The target is a vWA domain-containing protein from an unclassified Clostridium, and the binder is a nanobody, a single antibody domain whose three CDR loops usually do the binding.

Target sequence: MENKILHFIWMLDCSGSMTGEKIQSLNYAIRNALPGIIDIAEKNKDIEIFMRIIKFSDGAQWLTEKPVELDKFIWSDLQTGGITDLGAALDMVNEELSKLDKKTNLPPVIILVTDGQPTDNYEEGLRKLLSSEIGSQSVRIAIAIGEDVDNDILEDFIGNNDEKPLQAGNSDSLINLIKWSSINAVDKSFQQVKEYSCDDDEIW
Starting nanobody, numbered straight along the chain: QVQLVESGGGLVQPGGRLRLSCAASGFTSNIILMQWYRQSPGTERELVAAISDNGNFIDYGDSVKGRFTISRDNAKTTVYLEMNSLKPEDTATYYCSAYTPSGEYWGRGTQVTVSS

The predicted pose of the binder on its target:
Amino acid sequence: MENKILHFIWMLDCSGSMTGEKIQSLNYAIRNALPGIIDIAEKNKDIEIFMRIIKFSDGAQWLTEKPVELDKFIWSDLQTGGITDLGAALDMVNEELSKLDKKTNLPPVIILVTDGQPTDNYEEGLRKLLSSEIGSQSVRIAIAIGEDVDNDILEDFIGNNDEKPLQAGNSDSLINLIKWSSINAVDKSFQQVKEYSCDDDEIW
Amino acid sequence: QVQLVESGGGLVQPGGRLRLSCAASGFTSNIILMQWYRQSPGTERELVAAISDNGNFIDYGDSVKGRFTISRDNAKTTVYLEMNSLKPEDTATYYCSAYTPSGEYWGRGTQVTVSS
């Protein structure tokens, strides 16, 4: 069997309210989360991890033109401005997930980080994500920065009664949560494959 | 009631050692991270150490790396901070923190004083 592929997707709020300590802490946190992800990849050499980054503010934009192999990925610090067009980001993520082959791909990891409420129509994109073949299998984590986030939207994004949005009340919490969640999400993607493989005690 | 109770603080000579404990009780949500912070008068609170619920994530502040060790007791929801090679600069109030999806909770703190 050929190597499996794990797509690790960051969905990052770069709206104007993120200006200052929030965006600085986010940039720092992601730079410092990468070593943990690299360490996991080195321990699981039959899996290739690809990084993607989409920012959203006035519309959404892939900061990675294509999926980037983890060992070639270079982080560039985000700038802030504008509004919070989460719906645009969801539409673009759904489009890229629809291209993935379930036979060669582990459940993708999608980490959403936001400090506010969506400014556009996000409901259709969210519904598609949760009901699509690949999207419904994804490991989804939501991190709320500050107190102005609509937790119902983030709970819907997670789509799972056992998990809640992670609240970052300060810079240290945000940094720790991003670092922890990156490792945890990859582990969960691996566990979903393990549980499926172990269901069937097939001897032939 | 959610409760975090720190213990183990005190006065110690430079080069000495202490063990802090933080006992968590009354939590209805999973505790994702247990953390130690410290604060000296006139300074900002700083992260000392963090450990996840399954122990697979551990982090330390730069100033204590190699001297302090965080650990947890899986049976009792208790987190420990072993502090070795203590310096006067380690003098601070040490706070235990528990992070859950519903919020971040703090203990009252325990004083550690390193003085000859």

Every structure and every outcome here comes from a structure prediction model; nothing has been measured in an assay.

The first candidate makes the swap D53S in CDR2, replacing an acidic side chain with a small, neutral, polar one. I'd call D53S a predicted loser for binding the target. The starting design, which is the first lead, has no pose the model is sure of, and neither does this candidate. With no trustworthy contacts on either side of the swap, the structures don't explain the drop. The starting design remains the current lead.

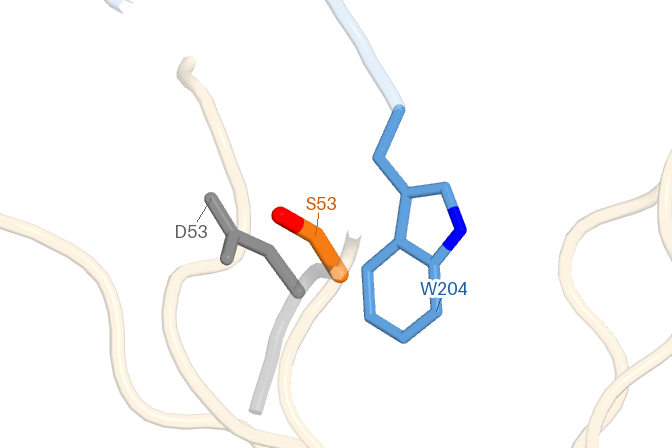
The D53S swap in close-up, with the old side chain in gray, the new one in orange and the target's W204 in blue. Here and below, any dashes link polar atoms that lie close in one sampled model; only those that persist from model to model count as bonds in the text.

The next candidate is P101R, in CDR3, trading a rigid, uncharged proline for a long, positively charged arginine. Record for P101R. Predicted outcome: loss of affinity. Again the model settles on no reliable placement before or after, so there are no firm contacts at position 101 to compare. An arginine can reach far and carry charge to a new spot, but nothing here shows it finding a partner. The lead is still the starting design.

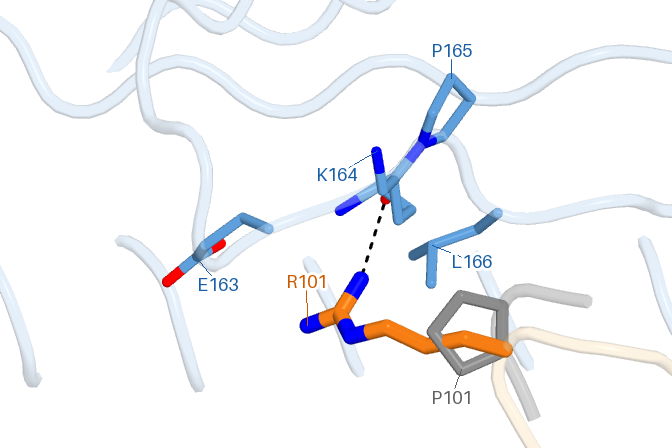
The P101R swap in close-up, with the target's E163, K164, P165 and L166.

Y99E also falls in CDR3, and exchanges a large aromatic side chain for a smaller, negatively charged one. Status of Y99E: predicted affinity improved over the current lead. The lead offers no dependable contacts for Y99, but this candidate comes with a readable interface, in which the binder's E99 hydrogen-bonds to the target's S173 and sits against it. A likely reason is that a charged carboxylate makes a good hydrogen-bonding partner for a polar serine. Y99E becomes the current lead, so E99 is now part of the design.

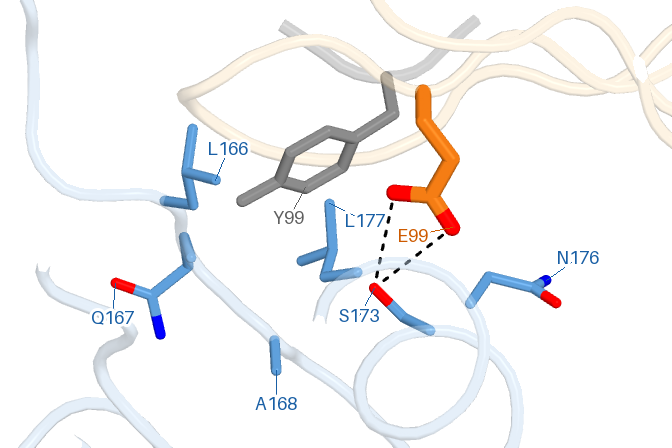
The Y99E swap in close-up, with the target's L166, Q167, A168, S173, N176 and L177.

The following candidate returns to CDR2 with D53S, the same swap as before but now alongside E99. Binding is evaluated by computation for D53S, which is predicted to hurt binding. In the lead, D53 makes no lasting contact with the target, and S53 makes none either. The contacts therefore don't account for the loss; all that can be said is that the model prefers the aspartate in both backgrounds. The lead keeps D53.

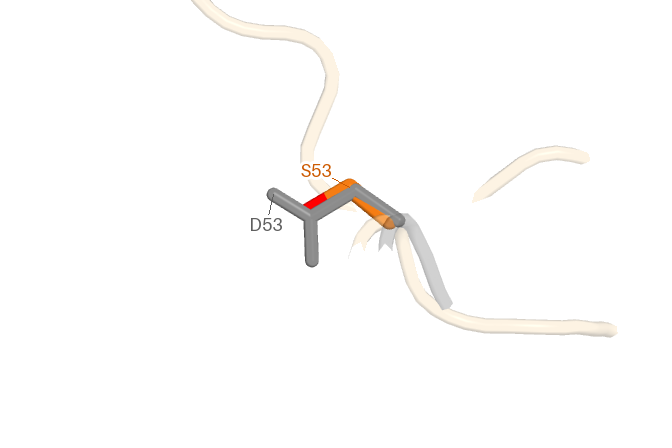
The D53S swap in close-up on the E99 design, with no target residue near enough to be drawn.

N30R moves to CDR1, putting a long, positive arginine where a short, neutral asparagine was. Against the current lead, N30R likely ties on predicted binding. N30 has no steady partner on the target, while R30 just grazes the target's W180. A contact that light is probably too little to shift the balance. The lead goes on unchanged, with N30.

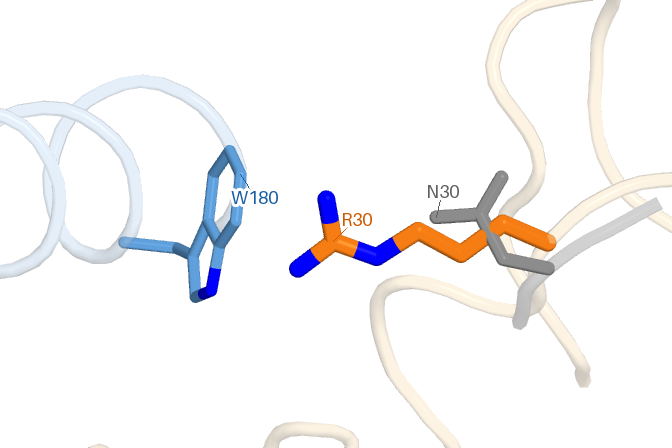
The N30R swap in close-up, with the target's W180.

Back in CDR2, N56Y replaces a compact polar side chain with a big aromatic one. I'd call N56Y a loser for binding the target, as the model predicts it. N56 only brushes the target's D187, whereas Y56 rests against both I40 and D187. On paper that is more contact, yet the prediction is worse, and the contacts don't say why. It is a useful reminder that extra touching is not the same as better predicted binding. The lead retains N56.

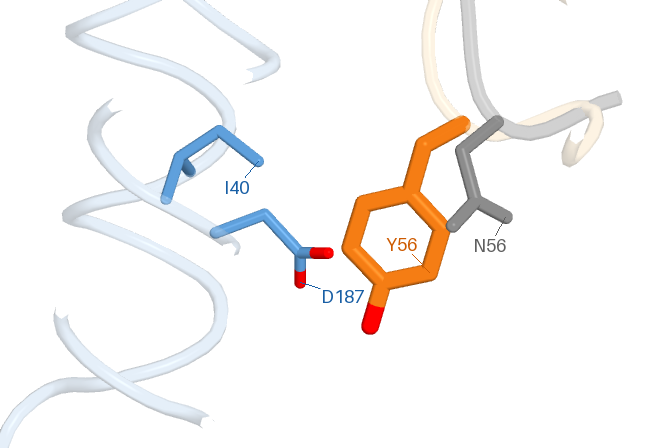
The N56Y swap in close-up, with the target's I40 and D187.

D59N, near the end of the same loop, keeps the size of the side chain almost constant and removes its negative charge. Record for D59N. Predicted outcome: loss of affinity, and a large one. In the lead, D59 forms a salt bridge with the target's K179. With N59, the model no longer commits to a pose at all. Because the two side chains are so alike in size, the missing charge is the likeliest cause: asparagine can't pair ionically with a lysine. The lead holds on to D59.

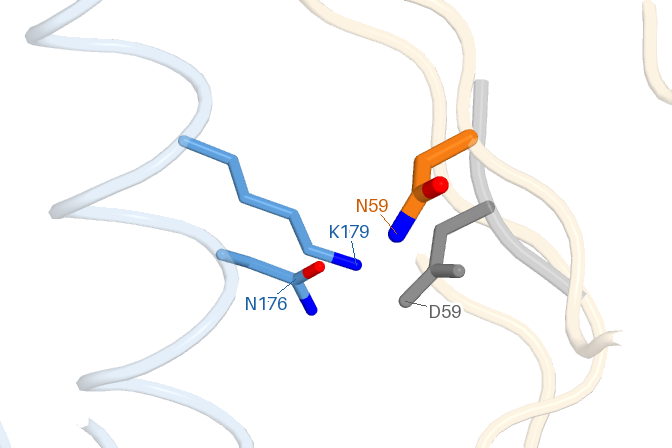
The D59N swap in close-up, with the target's N176 and K179.

E99H revisits CDR3, substituting a histidine ring for the glutamate. Status of E99H: predicted affinity diminished versus the current lead. E99 hydrogen-bonds to the target's S173 and lies against it; with H99 the model gives no reliable placement, so no contact can be credited to the histidine. Histidine is polar too, so polarity alone seems not to be enough here, and the glutamate's negative charge may be what matters. E99 stays in the lead.

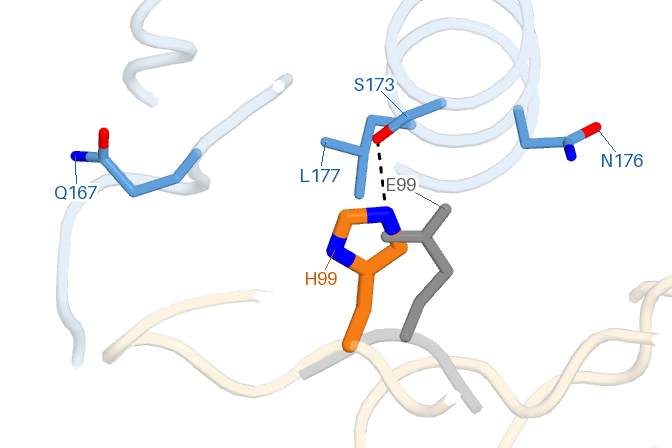
The E99H swap in close-up, with the target's Q167, S173, N176 and L177.

L33V sits in CDR1 and trims one greasy side chain to a slightly smaller one. Binding is evaluated by computation for L33V, which is predicted to help binding by a wide margin. L33 touches the target's N176 and W180, while V33 touches only W180, so the gain doesn't come from more contact at position 33 itself. Instead the whole pose shifts. The backbone of I32 picks up a hydrogen bond to N184, and both A50 and S52 come to rest on W180, while Y37 lets go of D172 and F57 lets go of K179. Plausibly, the smaller side chain leaves room for the binder to settle closer around the tryptophan. L33V is the new current lead, carrying V33 and E99.

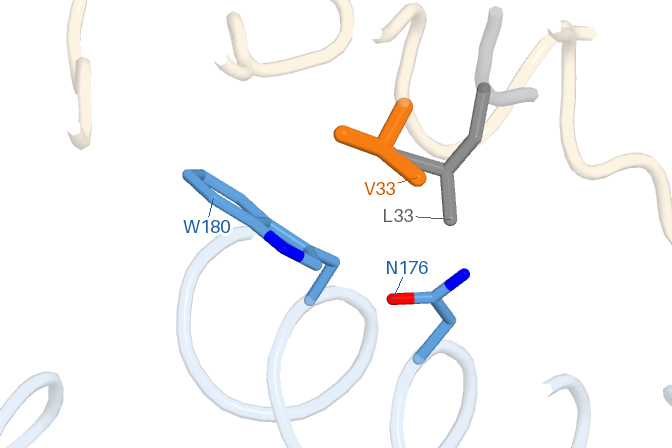
The L33V swap in close-up, with the target's N176 and W180.

D59G takes position 59 in CDR2 further, removing the side chain altogether. Against the current lead, D59G likely loses on predicted binding, and heavily. In the lead, D59 pairs with K179 in a salt bridge and also leans on W180. G59 has no side chain to do either, and the model again loses its confidence in the pose. This fits the idea that an acid is needed opposite that lysine. The lead keeps D59.

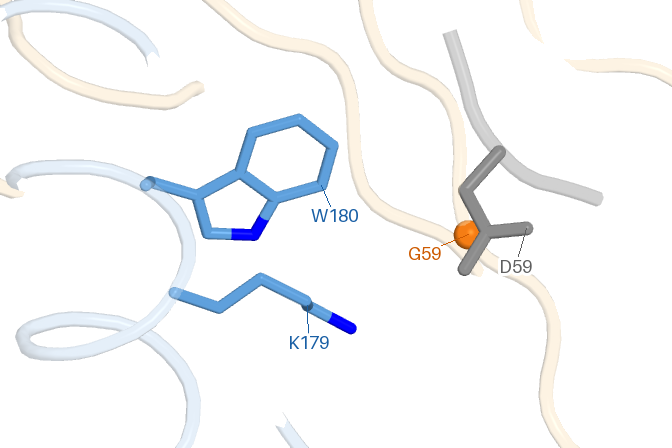
The D59G swap in close-up, with the target's K179 and W180.

Next door in CDR2, I58M exchanges a branched greasy side chain for a longer, more flexible one. I'd call I58M a predicted winner for binding the target. Position 58 itself hardly changes: I58 and M58 both make only glancing contact with W180. The visible difference lies elsewhere, where the backbone of D53 gains a hydrogen bond to N184. That bond may contribute, but the contacts don't show how the methionine would bring it about. I58M becomes the current lead, which now has V33, M58 and E99.

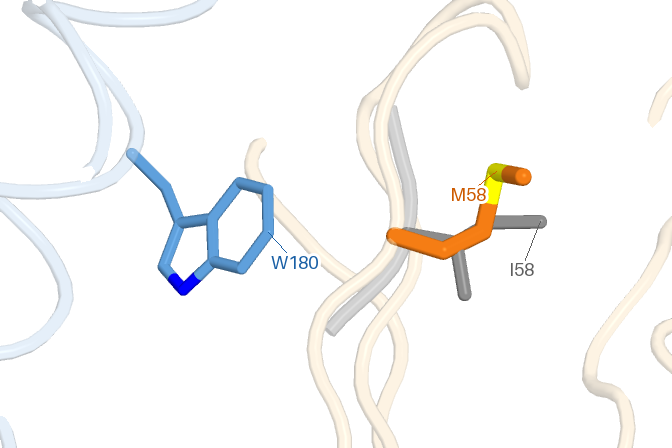
The I58M swap in close-up, with the target's W180.

A50R, at the start of CDR2, puts a long, positively charged arginine in place of a tiny alanine. Record for A50R. Predicted outcome: loss of affinity, again large. Both A50 and R50 lie against W180, so that contact survives in name. What goes is a hydrogen bond between D53 and N184, along with E99's contact with N176. The likely trouble is bulk: an arginine needs space where an alanine fits snugly. The lead keeps A50.

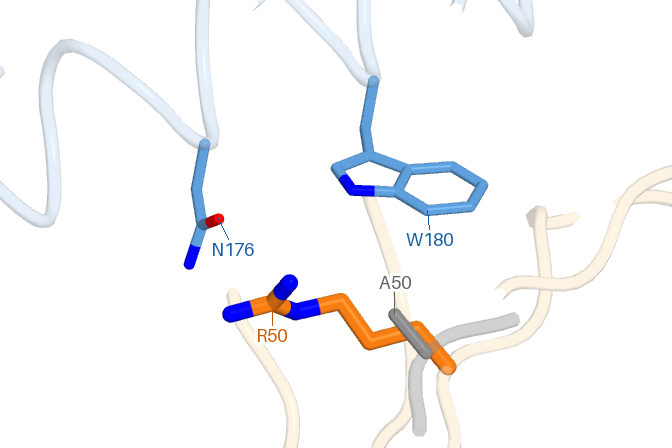
The A50R swap in close-up, with the target's N176 and W180.

T100D, in CDR3, swaps a small neutral side chain for a small acidic one, right beside E99. Status of T100D: predicted affinity retained from the current lead. T100 merely skims the target's L177, and D100 has no lasting contact, while E99 loses its touch on N176. These are small changes, and the even result suggests that little depends on this side chain. A tie doesn't displace the lead, so T100 stays.

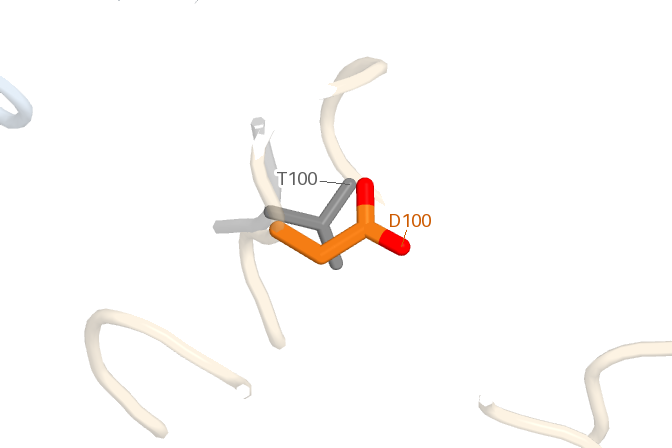
The T100D swap in close-up, with no target residue near enough to be drawn.

S52G, in CDR2, strips a small polar side chain down to nothing. Binding is evaluated by computation for S52G, which is predicted to hurt binding badly. S52 sits against W180, and G52 scarcely reaches it. The pose shifts too: the backbone hydrogen bonds of I32 and D53 to N184 disappear, as does A50's contact with W180. In exchange, R45 forms a salt bridge with D172, and F57 moves onto K179 and W180. Those new contacts evidently don't make up for the old ones in the model's eyes. The lead retains S52.

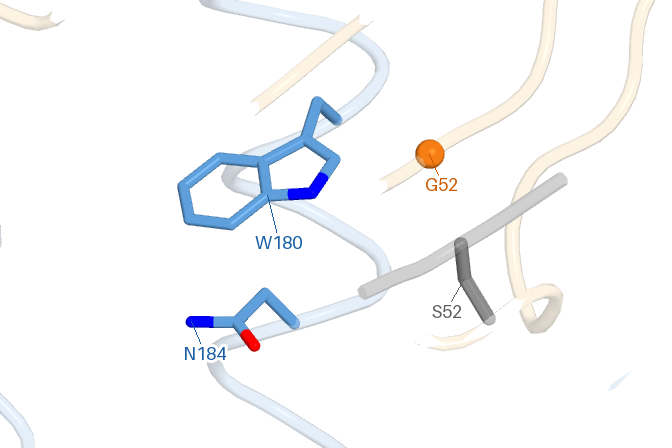
The S52G swap in close-up, with the target's W180 and N184.

F57N, also in CDR2, replaces a large aromatic ring with a small polar side chain. Against the current lead, F57N likely ties on predicted binding. F57 covers a good stretch of the target, touching I40, K43, I183 and D187; N57 keeps only I40 and I183, and the D53 backbone loses its hydrogen bond to N184. That looks like a real reduction, yet the prediction holds level, and the contacts don't explain why. The lead goes on with F57.

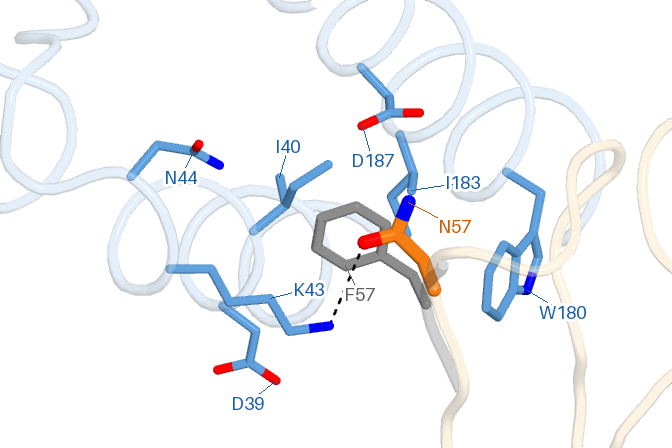
The F57N swap in close-up, with the target's D39, I40, K43, N44, W180, I183 and D187.

V33Y comes back to CDR1 and puts a bulky aromatic ring where the valine is. I'd call V33Y a loser for binding the target, by prediction. V33 rests on W180, and Y33 reaches both W180 and N176. The cost shows up around it: Q35 loses its hydrogen bond to N176, and E99 loses both its hydrogen bond to S173 and its contact there. A large ring at this spot probably crowds its neighbors. V33 stays in the lead.

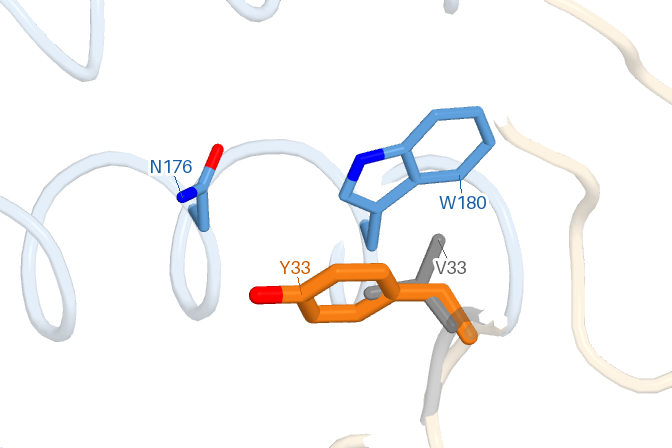
The V33Y swap in close-up, with the target's N176 and W180.

S52F returns to position 52 in CDR2, this time with a large aromatic side chain instead of the serine. Record for S52F. Predicted outcome: loss of affinity, by a large margin. S52 touches W180; F52 touches W180 and K179. But the pose shifts, and I32 gives up both its contact with L166 and its backbone hydrogen bond to N184, while A50 comes off W180. New contacts from Y37 to D172 and a hydrogen bond between D53 and W180 don't offset this. Size is the likely problem, with the ring pushing the loop away from its place. The lead keeps S52.

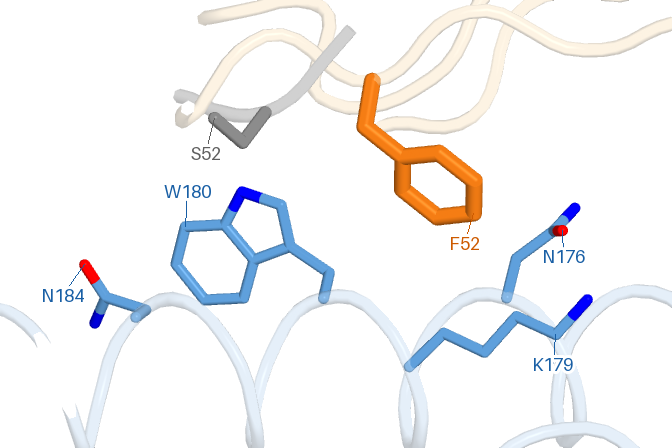
The S52F swap in close-up, with the target's N176, K179, W180 and N184.

That leaves the I58M candidate as the overall best. It differs from the starting nanobody by Y99E + L33V + I58M, and is predicted to bind far better than that starting point, with an interface the model is now confident about.

Final nanobody: QVQLVESGGGLVQPGGRLRLSCAASGFTSNIIVMQWYRQSPGTERELVAAISDNGNFMDYGDSVKGRFTISRDNAKTTVYLEMNSLKPEDTATYYCSAETPSGEYWGRGTQVTVSS

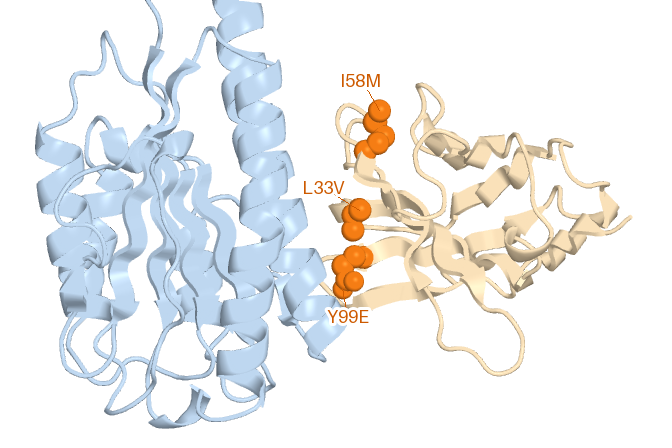
The whole final complex, with the target in pale blue, the binder in pale orange and the side chains changed from the start as orange spheres.

What does this target want from a binder? The predictions favor a nanobody that closes around the target's W180 with small side chains and pins down the polar and charged residues nearby. V33, A50 and S52 all rest on that tryptophan. At 33, a modest greasy side chain is favored: valine is predicted to beat both leucine and tyrosine. At 50, keep the alanine and avoid a long, charged arginine. At 52, serine seems to be the right size, since both glycine and phenylalanine are predicted to cost a great deal.

Charge matters most clearly at 59, where an acid faces K179; losing the charge or the whole side chain is predicted to be very costly. At 99, glutamate is favored over tyrosine and histidine, and in the final model it bonds with S173 and N176. D53 is worth keeping as well: serine is predicted to be worse there, though both tests came before D53 had its present bonds to N184, so the reason is open. At 56, asparagine, which hydrogen-bonds to D187 in the final model, is favored over tyrosine.

Some positions are more forgiving, or less certain. Swaps at 30, 57 and 100 are predicted to make little difference, even though F57 touches several target residues. Methionine is favored at 58 for reasons the contacts don't reveal. P101 touches L166 and bonds backbone to backbone with Q167, but arginine was tried there only on the starting design, before there was a reliable pose. I32, Q35 and N54 also make contacts in the final model, with no swaps to test them. The broad advice the predictions favor is to protect the acids at 59 and 99, keep the residues around W180 small, and not to count added contact as a gain in itself.